Designing a helical minibinder against ClpS

How can a small protein fit a surface where greasy side chains sit among charged and polar ones? This mostly helical site on ClpS, the bacterial ATP-dependent Clp protease adapter protein, poses that problem: covering its aromatic rings sheds water, but burying a charge without a partner is costly.

Target sequence: MIVAESTPRQKQSPQTAAQTQPAEAWRVVVLNDPVNRMSYVVMVLRRVFGFDEPRARQHMLQVHEQGRSIVWTGTREQAEAHLFSLHQWHLTAIIQADETS

Starting binder: ELSKEDELEKLLDEFEKLIKKFKKFFKKLLKAAKKGKGKGSNNKGSDDNVKSLAKLLAKLKKKFQELWERIKKFFEDD

The binder's first helix lies against the target's Met43, Arg47, Phe84, Gln88 and Trp89, and its second also reaches Tyr40 and His90. Each mutant is built on and compared with the template, the best design so far, and mutations always refer to the binder. All structures and binding changes here are computational predictions, not observations.

Mutant 1. What happens with Asp13 to Ser and Phe75 to Leu?

Result: The mutant ranks lower and has no reliable pose. In the template, Asp13 forms a salt bridge with the target's Arg47, while Phe75 rests on its Tyr40 and Met43. Serine lacks the charge and leucine the ring, so either could be responsible.

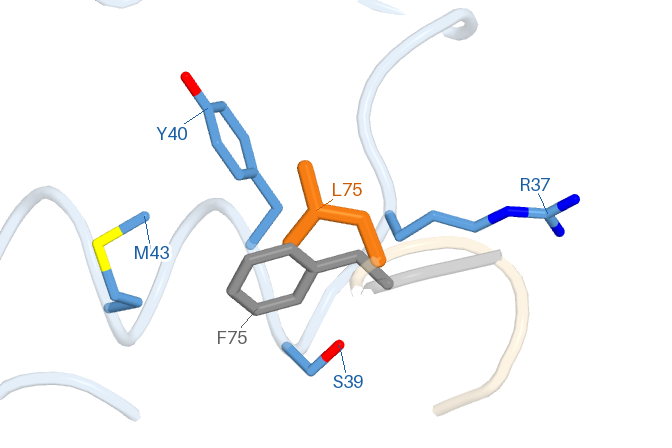
Phe75 to Leu, overlaid on the template's pose near target Arg37, Ser39, Tyr40 and Met43, with the old side chain gray, the new one orange and target residues blue. In every panel, a dashed line is a polar contact in that particular model; the text follows the consensus of the predictions, so the two can differ.

Mutant 2. How does Leu12 to Glu fare alongside Phe75 to Leu?

Result: It ranks far lower, and its placement is uncertain. Leu12 nestles against the target's Met43, Arg47 and Trp89. An acid might pair with the arginine, but probably suits the greasy neighbors poorly. The mutation at 75 may share the blame.

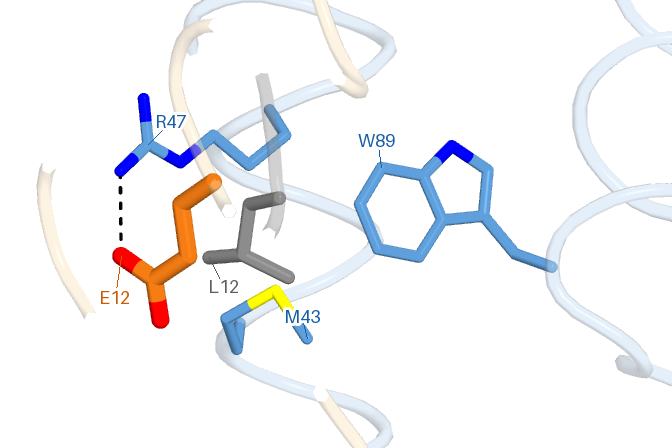
Leu12 to Glu beside target Met43, Arg47 and Trp89.

Mutant 3. What about Leu12 to Trp with Phe75 to Ile?

Result: This pair also ranks far lower, without a dependable pose. Both positions stay hydrophobic, which points to shape: tryptophan may crowd the space by the target's Met43 and Trp89, and isoleucine may cover its Tyr40 less well than a ring.

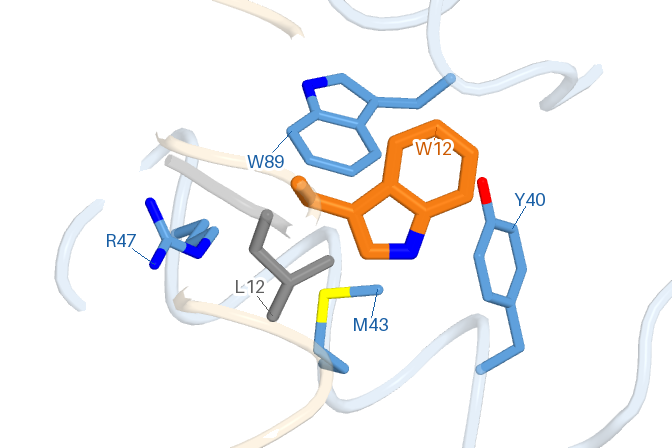
Leu12 to Trp, overlaid on the template's pose near target Tyr40, Met43, Arg47 and Trp89.

Mutant 4. How does the binder respond to Phe15 to Met and Glu16 to Trp?

Result: It ranks far lower, and no clear binding mode emerges. Phe15 lies against the target's Gln88 and Trp89, while Glu16 touches Trp89 and pairs with Arg47. The mutations remove a ring and an acid together, so their costs cannot be separated.

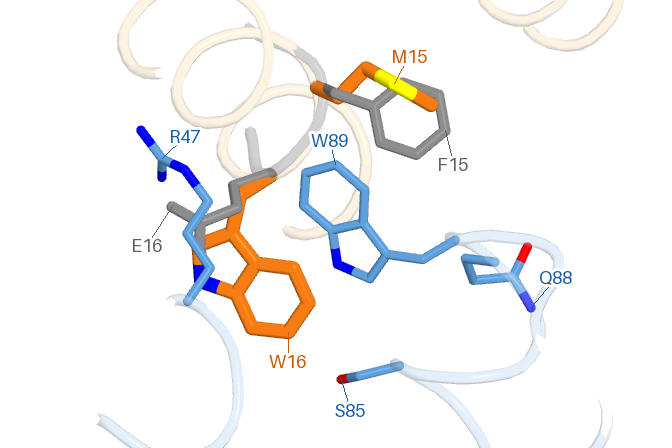
Phe15 to Met and Glu16 to Trp, overlaid on the template's pose near target Arg47, Gln88 and Trp89.

Mutant 5. What does Leu12 to Pro do alone?

Result: The design ranks far lower and cannot be placed with confidence. Proline lacks the backbone NH that a helix needs, so it probably distorts the first helix as well as giving up leucine's reach toward the target's Met43, Arg47 and Trp89.

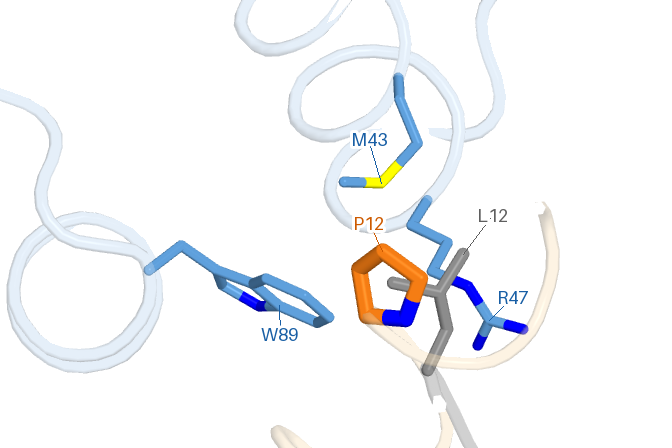
Leu12 to Pro, overlaid on the template's pose near target Met43, Arg47 and Trp89.

Mutant 6. Where do Leu12 to Asp and Ile71 to Met leave the design?

Result: It ranks far lower, again with an unreliable pose. Ile71 only grazes the target's Tyr40, so suspicion falls mainly on Asp12, which puts a short, charged side chain where leucine meets Met43 and Trp89.

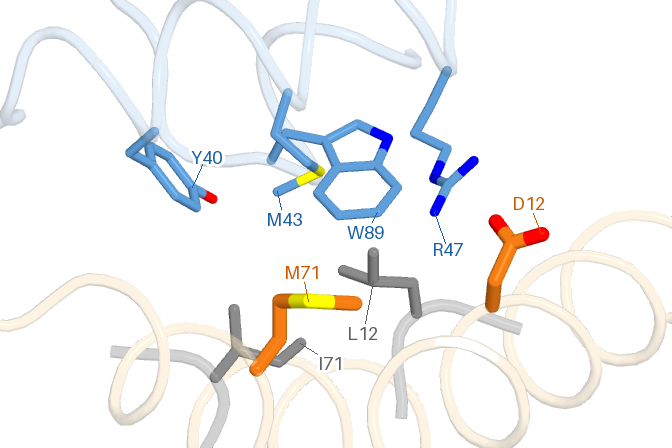
Leu12 to Asp and Ile71 to Met near target Tyr40, Met43, Arg47 and Trp89.

Mutant 7. What follows from Ile19 to Asn with Lys23 to Met?

Result: The ranking is about the same, and the starting design remains the template. Asn19 keeps isoleucine's contact with the target's Gln88 but loses Phe84 and Trp89. Met23 touches Phe84, as lysine does. Either the lost packing matters little or the greasier methionine compensates.

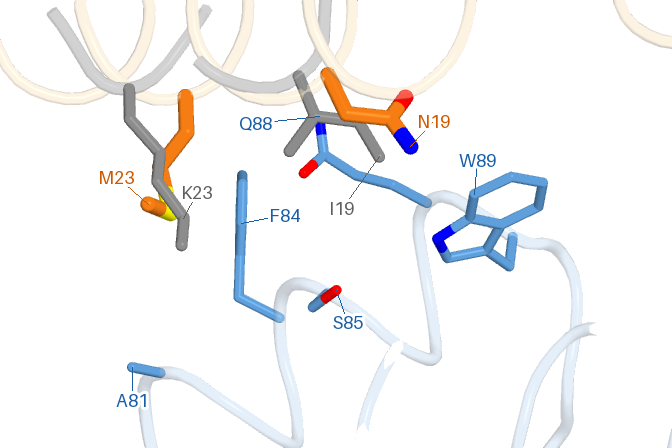
Ile19 to Asn and Lys23 to Met near target Phe84, Gln88 and Trp89.

Mutant 8. What is the effect of Lys23 to Tyr?

Result: This mutant ranks higher and becomes the template. Tyr23 keeps the contact with the target's Phe84 and adds Ala81, while the binder's Phe26 now meets Phe84 too. A flat ring plausibly covers this hydrophobic patch better than a flexible, charged lysine.

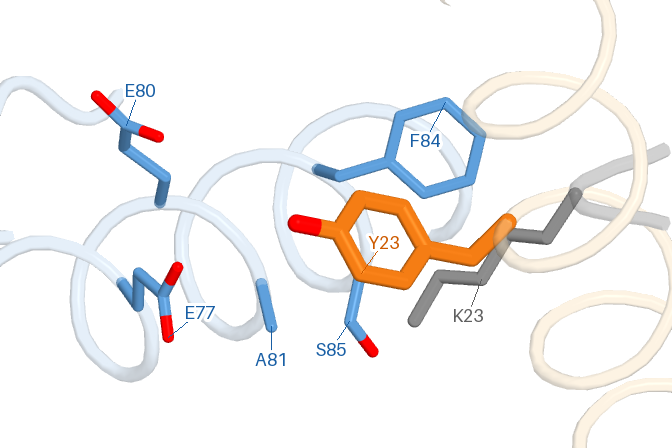
Lys23 to Tyr near target Glu77, Glu80, Ala81 and Phe84.

Mutant 9. How do Leu12 to Ile and Leu53 to Tyr perform together?

Result: They rank higher, and both are carried forward. Ile12 retains leucine's contacts with the target's Met43, Arg47 and Trp89, while neither residue at 53 touches the target steadily. The binder's Trp68 trades packing against target Tyr40 for a hydrogen bond to it, and the binder's Ile71 gains contact with Trp89. The fit may have shifted subtly, but neither mutation can be credited alone.

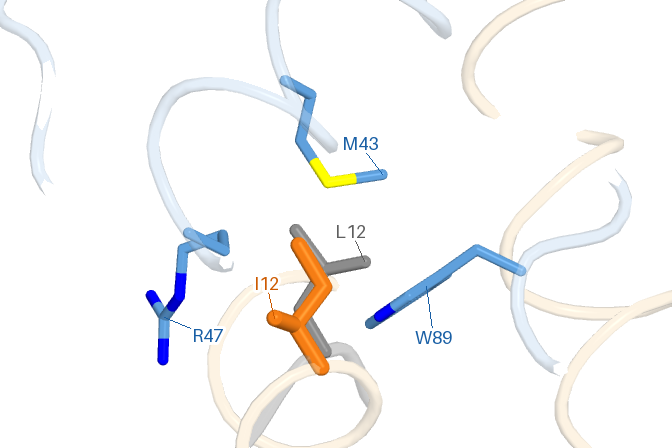
Leu12 to Ile beside target Met43, Arg47 and Trp89.

Mutant 10. What comes of Phe26 to Ser and Trp68 to Thr?

Result: The pair ranks lower. Ser26 loses contact with the target's Phe84, and Thr68 still touches His90 but makes no hydrogen bond to Tyr40. The binder's Lys72 gains a hydrogen bond to target Asn36 and packs against Tyr40, apparently too little to make up for the lost rings.

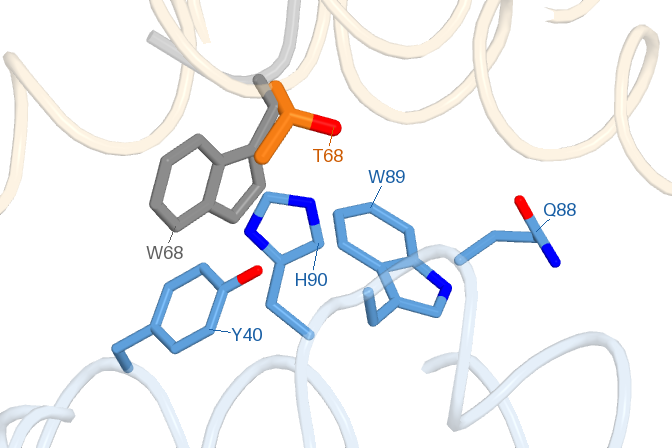
Trp68 to Thr near target Tyr40, Gln88, Trp89 and His90.

Mutant 11. Does Lys31 to Ala change anything?

Result: The ranking is essentially unchanged, so the template stays. Neither lysine nor alanine makes lasting contact with the target here, which probably explains the indifference.

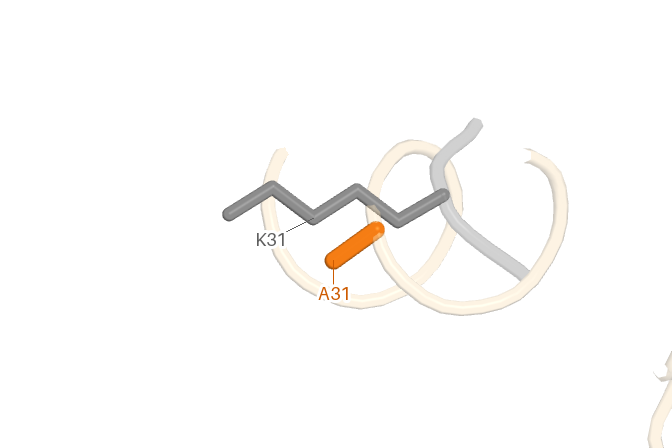
Lys31 to Ala, with no target residue close enough to draw.

Mutant 12. How does Ile12 to Arg combine with Tyr23 to Trp?

Result: The combination ranks lower. Arg12 still lies against the target's Met43, Arg47 and Trp89, but brings its positive charge close to that of Arg47. Trp23 keeps target Ala81 and Phe84 and extends to Glu80. Repulsion is a plausible cause, although the larger ring is not tested separately.

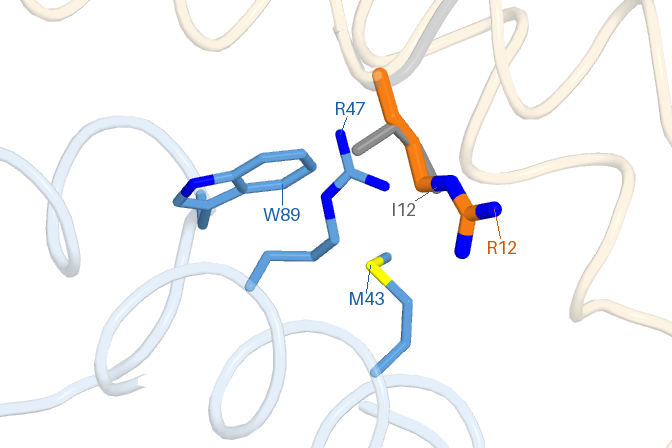
Ile12 to Arg beside target Met43, Arg47 and Trp89.

Mutant 13. What do Lys28 to Gln and Phe64 to Met bring?

Result: The design ranks higher and takes over as the template. Position 28 has no persistent target contact before or after. Met64 touches the target's Gln88 just as phenylalanine does, and the binder's Phe22 loses a contact with Gln88. These contacts do not explain the gain or show which mutation supplies it.

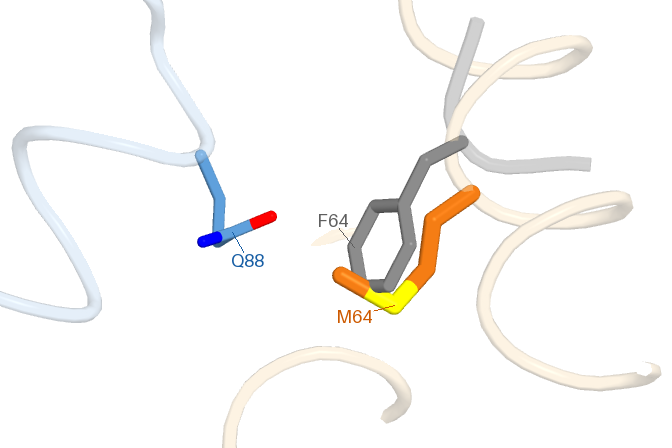
Phe64 to Met beside target Gln88.

Mutant 14. What happens with Lys21 to Gln?

Result: It ranks about level with the template and is not kept. Neither side chain engages the target consistently, so this charge seems to matter little.

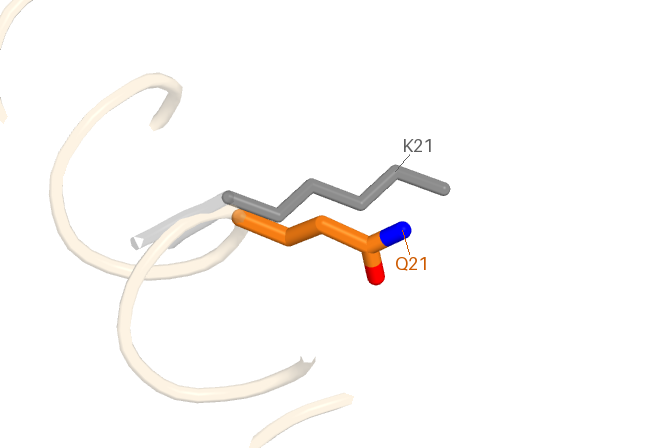
Lys21 to Gln, with no target residue close enough to draw.

Mutant 15. How does Lys31 to Ala behave on the current template?

Result: Once more the ranking hardly moves, and lysine stays. Position 31 remains out of steady contact with the target, whichever residue occupies it.

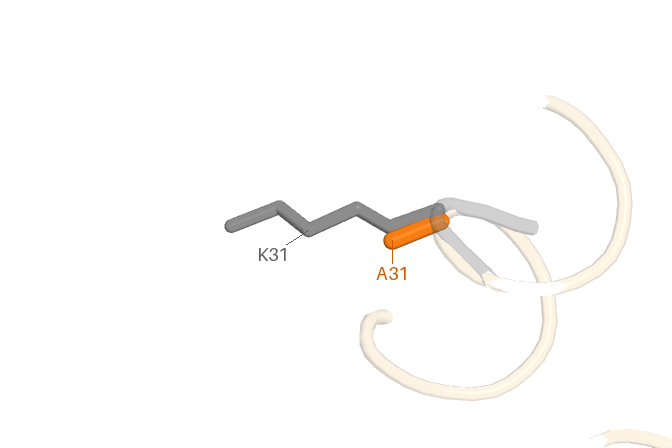
Lys31 to Ala, with the old binder overlaid on the new pose and no target residue close enough to draw.

Mutant 16. What if Phe22 to Tyr accompanies Lys31 to Ala?

Result: The pair ranks about the same and is not adopted. Tyr22 preserves the ring contact with the target's Phe84, and Ala31 stays clear of the interface. Since Ala31 alone makes little difference, the added hydroxyl appears neutral too.

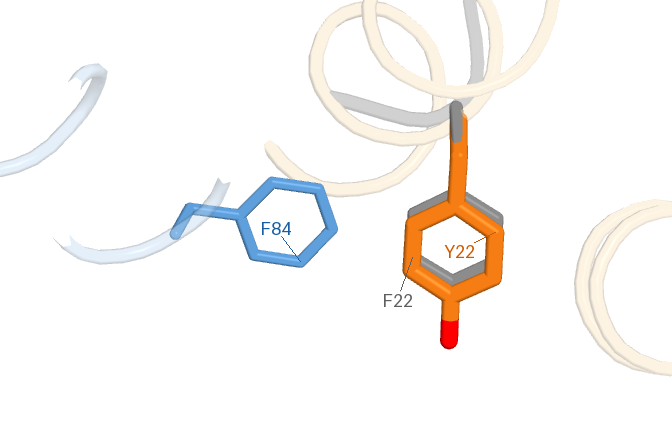
Phe22 to Tyr beside target Phe84.

Mutant 17. How do Lys34 to Ala and Phe75 to Tyr compare with the template?

Result: They leave the ranking much as it is, and neither is retained. Position 34 makes no stable target contact either way. Tyr75 matches phenylalanine's packing against the target's Ser39, Tyr40 and Met43, suggesting that a ring serves here with or without a hydroxyl.

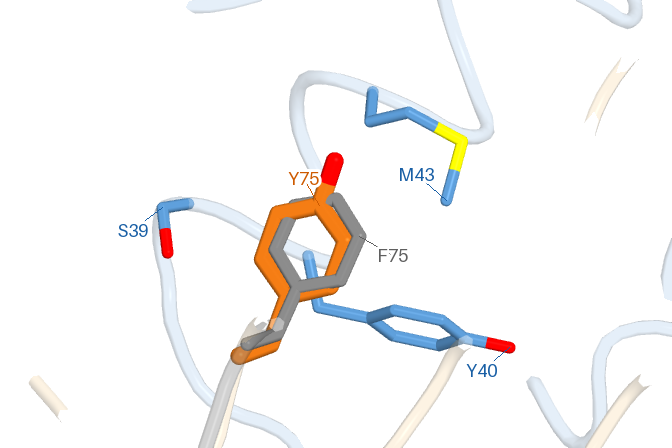
Phe75 to Tyr near target Ser39, Tyr40 and Met43.

The best design is mutant 13, which carries Leu12 to Ile, Lys23 to Tyr, Lys28 to Gln, Leu53 to Tyr and Phe64 to Met. It ranks far higher than the start, and its interface is predicted with confidence.

Final binder: ELSKEDELEKLIDEFEKLIKKFYKFFKQLLKAAKKGKGKGSNNKGSDDNVKSYAKLLAKLKKKMQELWERIKKFFEDD

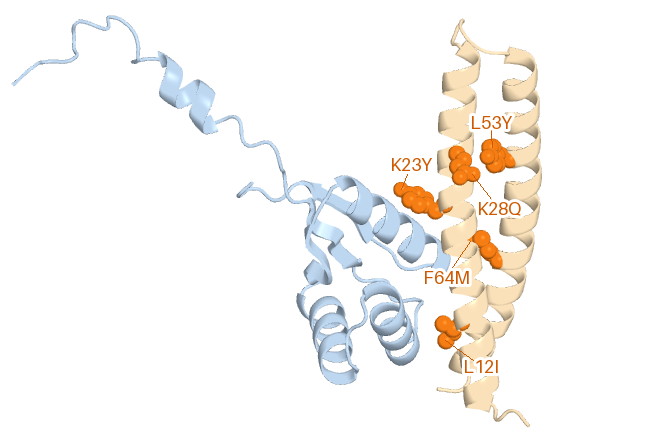
The final complex, with the target pale blue, the binder pale orange and side chains that differ from the start as orange spheres.

What does this target want from a binder? The predictions favor a medium-sized hydrophobic residue at binder position 12, isoleucine or leucine, against the target's Met43, Arg47 and Trp89. They favor tyrosine at 23, over target Ala81 and Phe84, the only gain traced to a single mutation.

The favored design also keeps acids at 13 and 16 for the target's Arg47, and pairs Lys27 with target Glu77. Its Phe15, Ile19 and Met64 gather around target Gln88, with Phe15, Ile19 and Ile71 meeting Trp89. Its Trp68 hydrogen-bonds to target Tyr40 and rests on His90. Phenylalanine or tyrosine suits 22, against target Phe84, and 75, against Tyr40 and Met43. Position 19 may tolerate a polar residue, and the lysines at 21, 31 and 34 seem replaceable.

The predictions argue against proline at 12. Less firmly, because these mutations come in pairs, they discourage a charge or a bulky ring at 12, removing the acids that face the target's Arg47, and giving up the rings at 15, 26, 68 or 75.